# A minibinder for a RiboL-PSP-HEPN domain-containing protein

A tryptophan sits amid the helices that form this site, with a strip of aliphatic side chains to one side and many arginines and lysines around it. The target is a RiboL-PSP-HEPN domain-containing protein from Pseudomonadota, possibly just one domain of it, and the binder has 63 residues. None of these binders has been made or assayed, so every structure and every effect on binding is a prediction.

Target sequence: MFSVSFGSERREAKIRKIGEKDPTTAVIIAAVPFEWMLKRTILKLGQSPTSALREQLEQVYSISDRGNREGYLSIWRREVQPRFRQAALGTVLGKLTSIKDNAMAVRGRVVHGNGTVSDGKAHEAIELFLTSGEKLREFTLKNGDDLDSRLKTRIKERSD

Starting binder: SDADLFREIRELLDDFLRDVDNDDDDDDDDDDDGDDFNDYFRRYAYDNFSLAFRRLAAREARS

Modelled complex:
Amino acid sequence: MFSVSFGSERREAKIRKIGEKDPTTAVIIAAVPFEWMLKRTILKLGQSPTSALREQLEQVYSISDRGNREGYLSIWRREVQPRFRQAALGTVLGKLTSIKDNAMAVRGRVVHGNGTVSDGKAHEAIELFLTSGEKLREFTLKNGDDLDSRLKTRIKERSD
Amino acid sequence: SDADLFREIRELLDDFLRDVDNDDDDDDDDDDDGDDFNDYFRRYAYDNFSLAFRRLAAREARS
């Protein structure tokens, strides 16, 4: 029953309220909890030492790989899927291409000022960020962890 | 009004940061990397909200 905190619901309502008055600015804001939830899900459910994985994730802001730099999809495949075999990122989120093209790319256009972002596209991006974040929270809970609980460290073993 | 919008965004930032701060409580293990990720998230959230505030200020100046 308590899979989502009251703070999360209040936060999402505030983001939508901001979006009613300034949709493009609200896209920037909505991306914050999504990026947090995605990175934190990988940290909690991944298999690599926590500090090494955190350093990689701090440099990741795209779904797909960019040149030699891994995107979320590749990292998820390496870190999460070995532990949860039926859980490809696209299966968890259900709208991976839309999240890439209609949320993350839209945020990029807003942040960099590249072209015009209509209110309709901004509203769609906001909803994609918010609903996808909640799917990550639900997935983490289903698999024995909680995005709101303390992050437990994984340390590479030394047998010296 | 835009003043109301600035206030709503400020309250949202404070709410996010409060949730992150609560995650830091009651650690008996000195080797915990959780604090480092929370510092990263605080900085990430602050940077994006600062950009949002600058956008609102610039828009108001043009209206």

The binder lays two helices, joined by an acidic loop, against the site. Each mutant is compared with the parent sequence, meaning the best design so far, and swaps always refer to binder positions.

## Along the binder's helices

F41Q replaces a second-helix phenylalanine that rests against the target's tryptophan, W36. The mutant scores level with the parent sequence and is not kept. Glutamine still lies against W36, which suggests that this contact does not strictly need an aromatic ring.

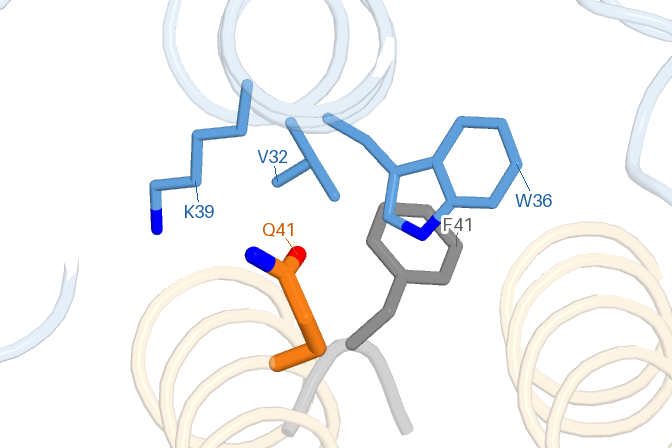
F41Q beside target V32, W36 and K39, with the old side chain gray, the new one orange and target residues blue. Only one of the repeated predictions is pictured each time, with dashes for its possible hydrogen bonds; some don't hold up in repeat predictions, and the text doesn't count them.

R59W, near the end of the second helix, removes an arginine that forms a salt bridge with target D22. This mutant underperforms in silico. The tryptophan finds no lasting partner, so a charge pair has probably been given up for nothing.

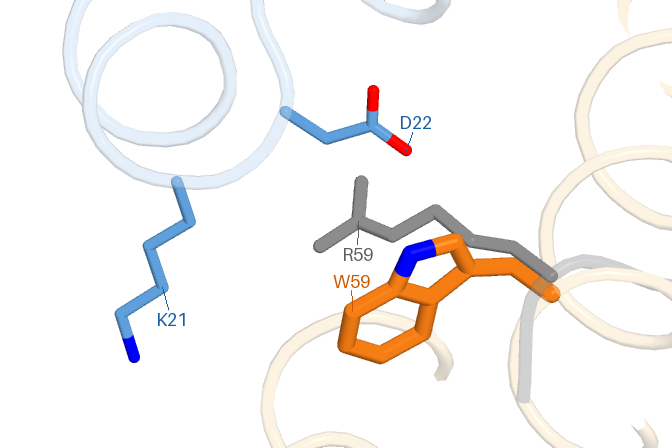
R59W with target K21 and D22.

D19E/N48T changes both helices. Binder D19 pairs with target R11, while binder N48 touches target I28 and V32 and hydrogen-bonds to R107. The double mutant is superior by the score and becomes the parent sequence. E19 keeps the salt bridge and adds a hydrogen bond to target W36, though it also nears the like-charged D148. T48 stays on target I28 and V32 without the bond to R107. Glutamate's reach and threonine's methyl group are both plausible benefits, but their shares cannot be separated.

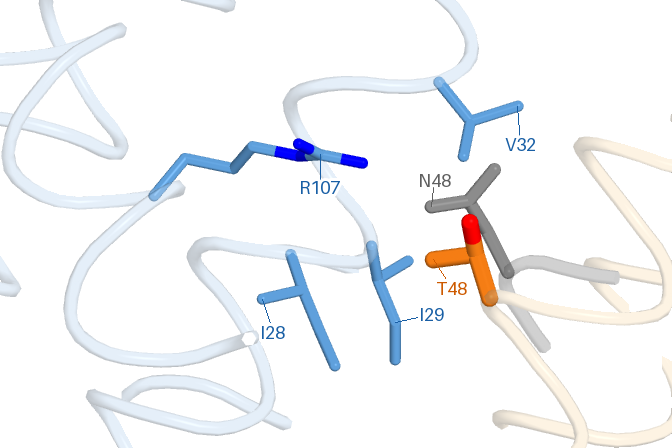
N48T with target I28, I29, V32 and R107.

D33H/T48F alters a loop aspartate that touches target S51 close to the acidic E55, along with the threonine on target I28 and V32. By the model, the result is less likely to bind. H33 has no consistent contact, while F48 keeps both aliphatic partners and extends to target R107. The ring may be too bulky there, or the loop swap may be responsible.

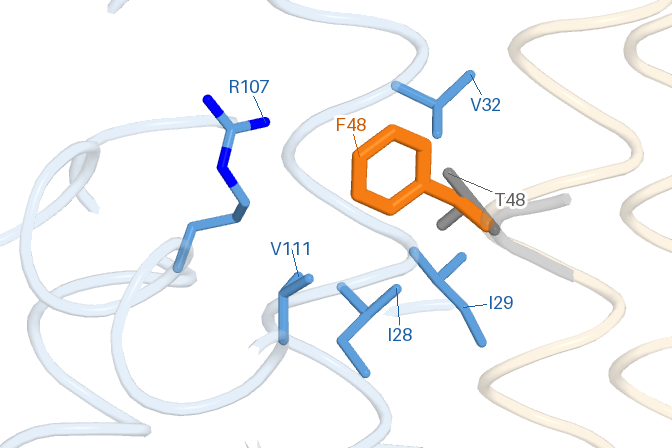
T48F with target I28, I29, V32, R107 and V111.

E19D/F49L/A52M shortens the glutamate that engages target R11 and W36, and replaces two residues lying on target I29. It scores far below the parent sequence, and the model cannot place the binder with any confidence. Since the starting binder docks with D19, suspicion falls on the reshaped surface facing I29, although no swap is tested alone.

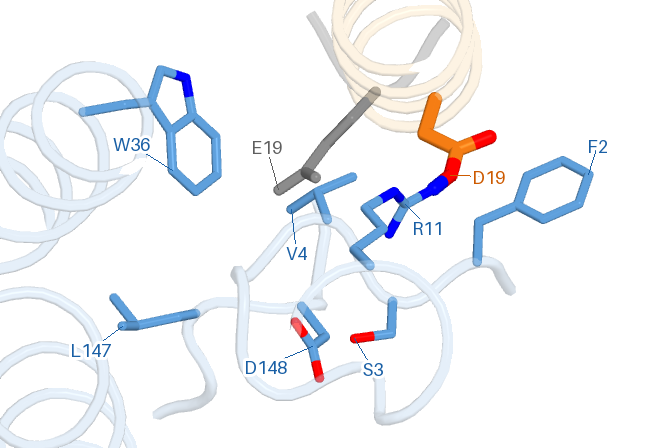
E19D with target F2, S3, V4, R11, W36, L147 and D148.

## The loop and the edges of the site

G34E/R59K replaces a loop glycine that only grazes target R54, and the arginine that in this parent hydrogen-bonds to the backbone of target K21. The pair is inferior by the score. E34 gains a salt bridge to target R40 and contacts with R150 and L151, but K59 merely brushes target K21 and D22. As with tryptophan, losing the arginine's hold may be the cost; new contacts elsewhere do not guarantee a better design.

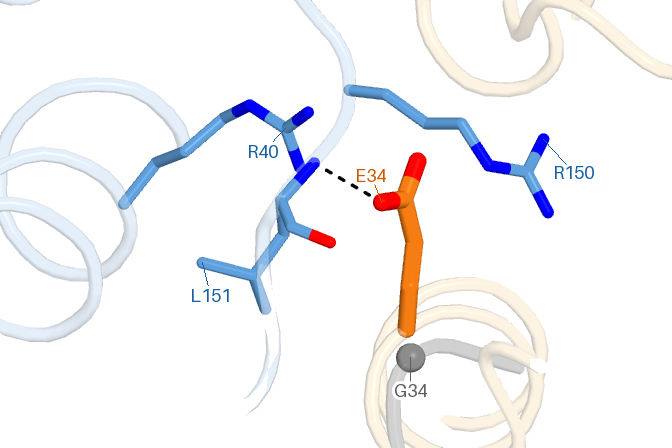
G34E with target R40, R150 and L151, the old binder laid onto the new pose.

## The aromatic contacts

Y44W enlarges a tyrosine that leans on target V32 and hydrogen-bonds to E35. The mutant scores below the parent sequence. Tryptophan touches both residues but makes no hydrogen bond, suggesting that a polar tip able to reach E35 is worth more than extra ring surface.

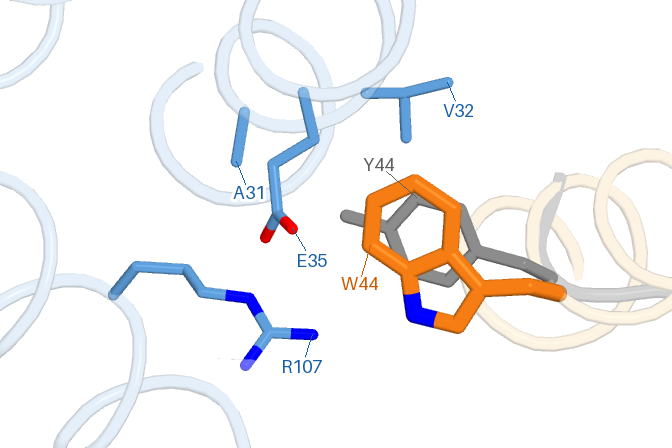
Y44W with target A31, V32, E35 and R107.

In F16W/L51Y, the outgoing phenylalanine nestles against target V32, P33 and W36, and the leucine against target I28 and V111. The mutant underperforms in silico. The pose shifts, and W16 leaves its patch for target F6 and R11. Y51 retains the leucine's partners and adds hydrogen bonds to the backbone of target V110 and V111. The indole may not fit where phenylalanine does, but the tyrosine could also contribute.

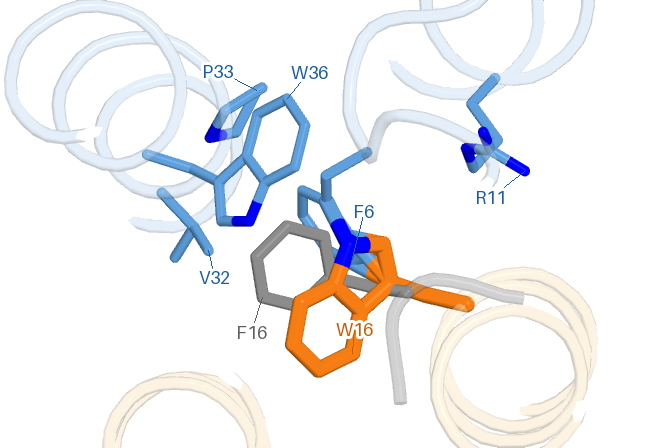
F16W with target F6, R11, V32, P33 and W36.

D26E/F37W/L51Y tries that tyrosine again in place of the leucine on target I28 and V111. Binder D26 touches target R150, and binder F37 sits among target K39, L43, R54, L57 and E58. The triple mutant is less likely to bind, by the model. W37 keeps the same neighbors, Y51 again bonds to the backbone of target V110, and E26 only skims the target from R150 to T153. The contacts offer no clear cause, though L51Y is common to this setback and the previous one.

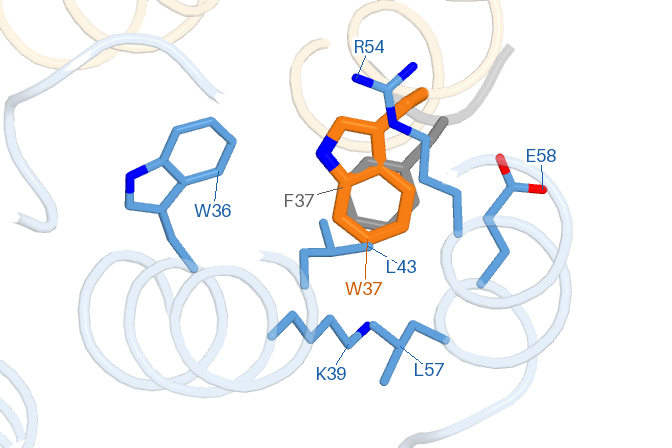
F37W with target W36, K39, L43, R54, L57 and E58.

Y40S trims a tyrosine that hydrogen-bonds to target K39 and lies against E58. It outperforms the parent sequence in silico and is carried forward. Serine hydrogen-bonds to target E58 and touches Y61, while binder D23 and D25 gain salt bridges to target R54. A small polar residue probably lets this end of the helix settle more comfortably against the target.

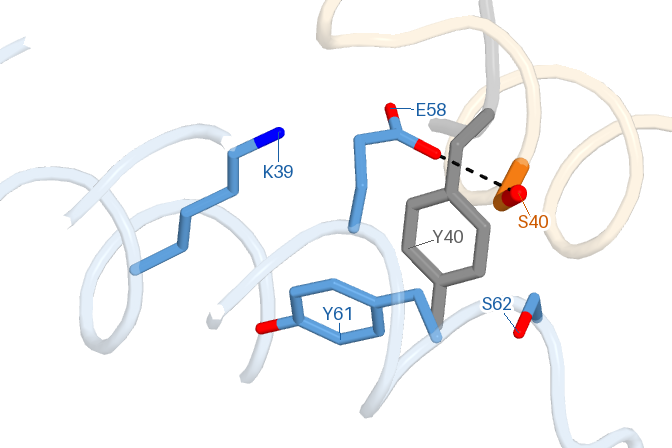
Y40S with target K39, E58, Y61 and S62.

## Around the loop and across the central face

D26H/D30K/N38Y makes swaps in and around the loop. Binder D26 touches target K152 and shares a backbone hydrogen bond with L151, binder D30 has no regular partner, and binder N38 touches target W36 and hydrogen-bonds to K39. The mutant scores above the parent sequence and replaces it. H26 rests on target R150 and hydrogen-bonds to it, Y38 spans target W36 and R54, and K30 stays free. Binder D27 takes over the pairing with R54. Rings often pack well against arginine and tryptophan, which may explain the gain, but the credit belongs to the set.

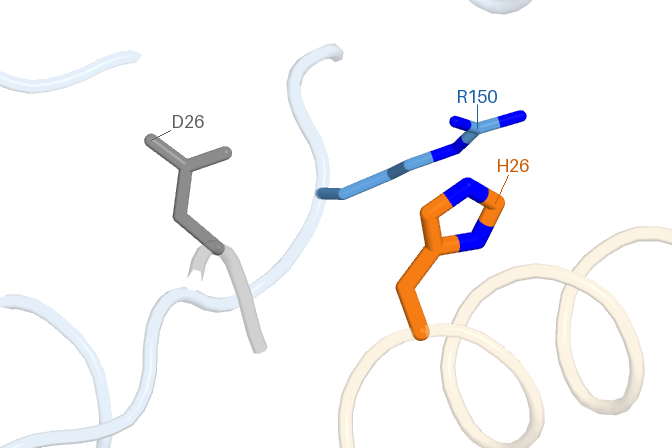
D26H with target R150, the old binder laid onto the new pose.

D2Y/L12D/Y44R replaces an aspartate with no settled contact, a leucine lying among target R11, K14 and I15, and the tyrosine that touches target V32 and Y61 and bonds to E35. By the model, this mutant is far less likely to bind. The pose shifts: Y2 meets target K21, D12 pairs with target R11 and K14 but loses I15, and R44 ends up near the positive target K39. Binder E8 also loses its salt bridges to target K14 and K17. Putting a charge in place of the leucine's nonpolar packing is a plausible cause, though not an isolated one.

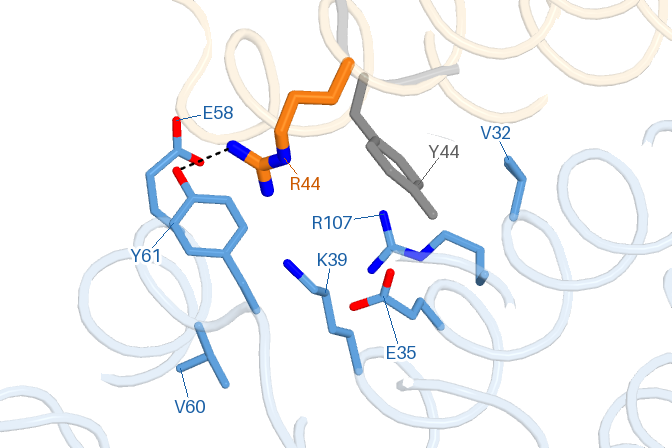
Y44R with target V32, E35, K39, E58, V60, Y61 and R107.

F37H changes the ring now surrounded by target W36, K39, L43, R54 and L57. The mutant is inferior by the score. Histidine holds none of these contacts, and the hydrogen bonds from binder E19 to target W36 and from binder S40 to target E58 go too. This pocket seems to need a more hydrophobic ring.

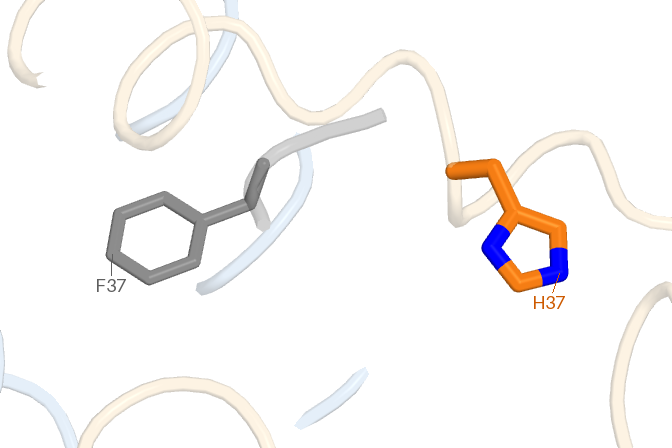
F37H, the old binder laid onto the new pose, with no target residue near enough to draw.

V20I/Y44R enlarges a valine on target W36 and again replaces the tyrosine beside target V32, E35 and Y61. It scores about the same as the parent sequence, which stays. I20 remains on W36, and R44 now forms a salt bridge with E35 and touches Y61, despite the nearby positive charge of target R107. Arginine can evidently be accommodated here, pointing toward the other swaps, especially L12D, in the earlier large drop.

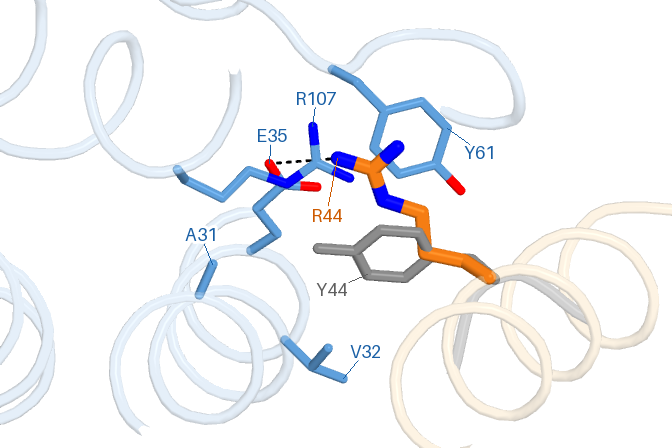
Y44R with target A31, V32, E35, Y61 and R107.

S40N replaces the serine that touches target E58 and hydrogen-bonds to its backbone. The mutant is about as likely to bind, by the model, and is not adopted. Asparagine makes the same backbone bond, consistent with a position that suits compact polar residues.

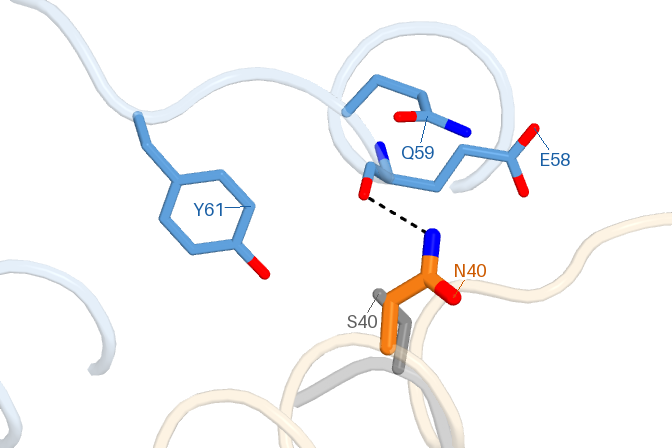
S40N with target E58, Q59 and Y61.

G34A adds a methyl group to the loop glycine, which has no stable target contact in this parent. In silico performance is essentially unchanged, so glycine remains. Alanine touches target R54, while binder R59 loses some packing on target D22. Glycine's flexibility appears dispensable here.

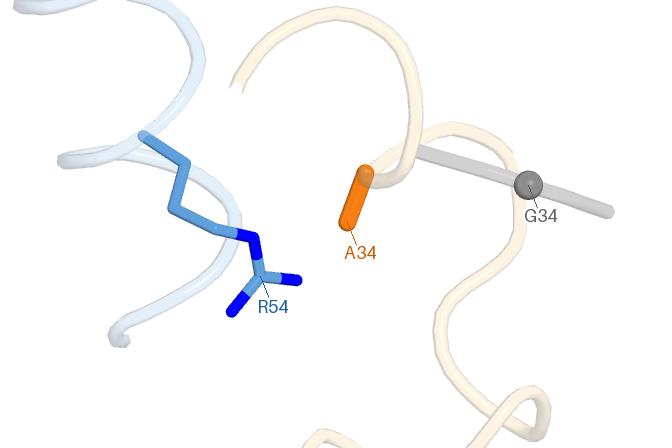
G34A with target R54, the old binder laid onto the new pose.

## The tryptophan and its surroundings

V20R replaces the valine resting on target W36. This mutant scores far below the parent sequence. Arginine still touches the tryptophan, but binder E19 loses its hydrogen bond to it, binder D23 no longer packs against it, and binder H26 stops packing on target R150. Given that isoleucine is tolerated, a long, positive side chain probably disrupts a spot suited to a compact nonpolar one.

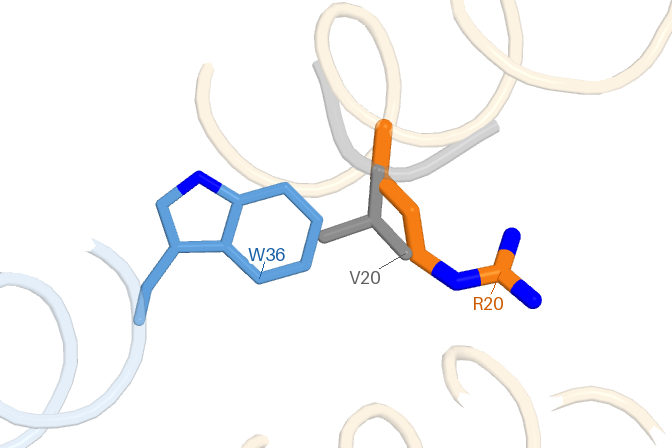
V20R with target W36.

Y38V/Y44K removes two tyrosines, the first lying on target W36 and R54, the second beside target V32, E35 and Y61. The mutant underperforms in silico. K44 behaves much as arginine does alongside V20I, pairing with E35 and touching Y61 near R107. V38 makes no dependable contact, and binder E19 and D23 lose their hold on W36. The missing ring at 38 is therefore the likelier cause, though lysine may share the blame.

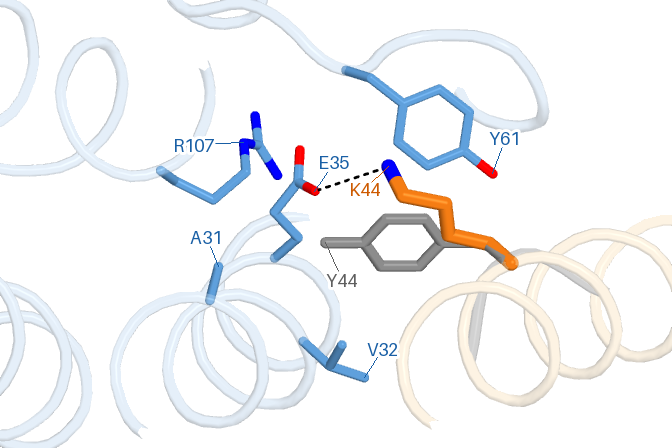
Y44K with target A31, V32, E35, Y61 and R107.

## The whole interface

The best design carries D19E/D26H/D30K/N38Y/Y40S/N48T. It scores far above the starting binder, and its interface is predicted with confidence.

Final binder: SDADLFREIRELLDDFLREVDNDDDHDDDKDDDGDDFYDSFRRYAYDTFSLAFRRLAAREARS

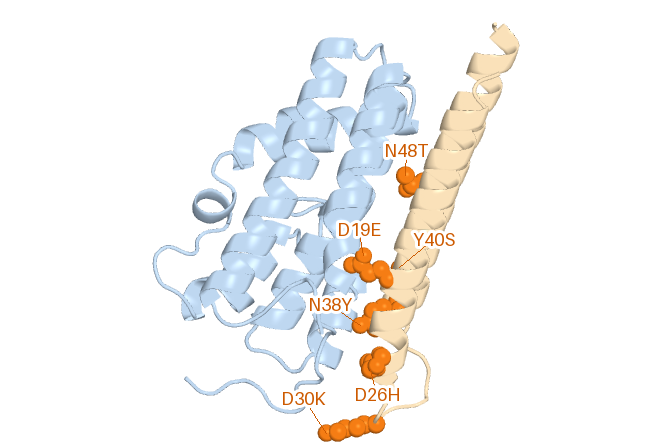
The final complex, with the target pale blue, the binder pale orange and side chains that differ from the start as orange spheres.

The predictions favor a binder that surrounds target W36, using phenylalanine at 16, valine or isoleucine at 20, tyrosine at 38 and a glutamate at 19 that also reaches target R11. Binder F37 fills the adjoining pocket by target L43 and L57. Along the aliphatic strip, they favor keeping binder L12 on target I15, and binder T48, F49, L51 and A52 over target I28, I29, V32 and V111.

At the edges, the favored pattern sets binder acids E8, E11, D15, D23 and D27 against the target's lysines and arginines, binder H26 against target R150, and binder R59 against target D22. Position 40 suits serine or asparagine for bonding to target E58, and position 44 suits tyrosine, or possibly arginine, for reaching target E35.

The clearest things to avoid, each tested alone, are arginine at 20, histidine at 37, tryptophan at 44 or 59, and tyrosine at 40. With less certainty, since they come in combinations, the predictions also argue against a charge at 12, larger rings at 16, 37, 48 or 51, and reshaping 49 and 52 together.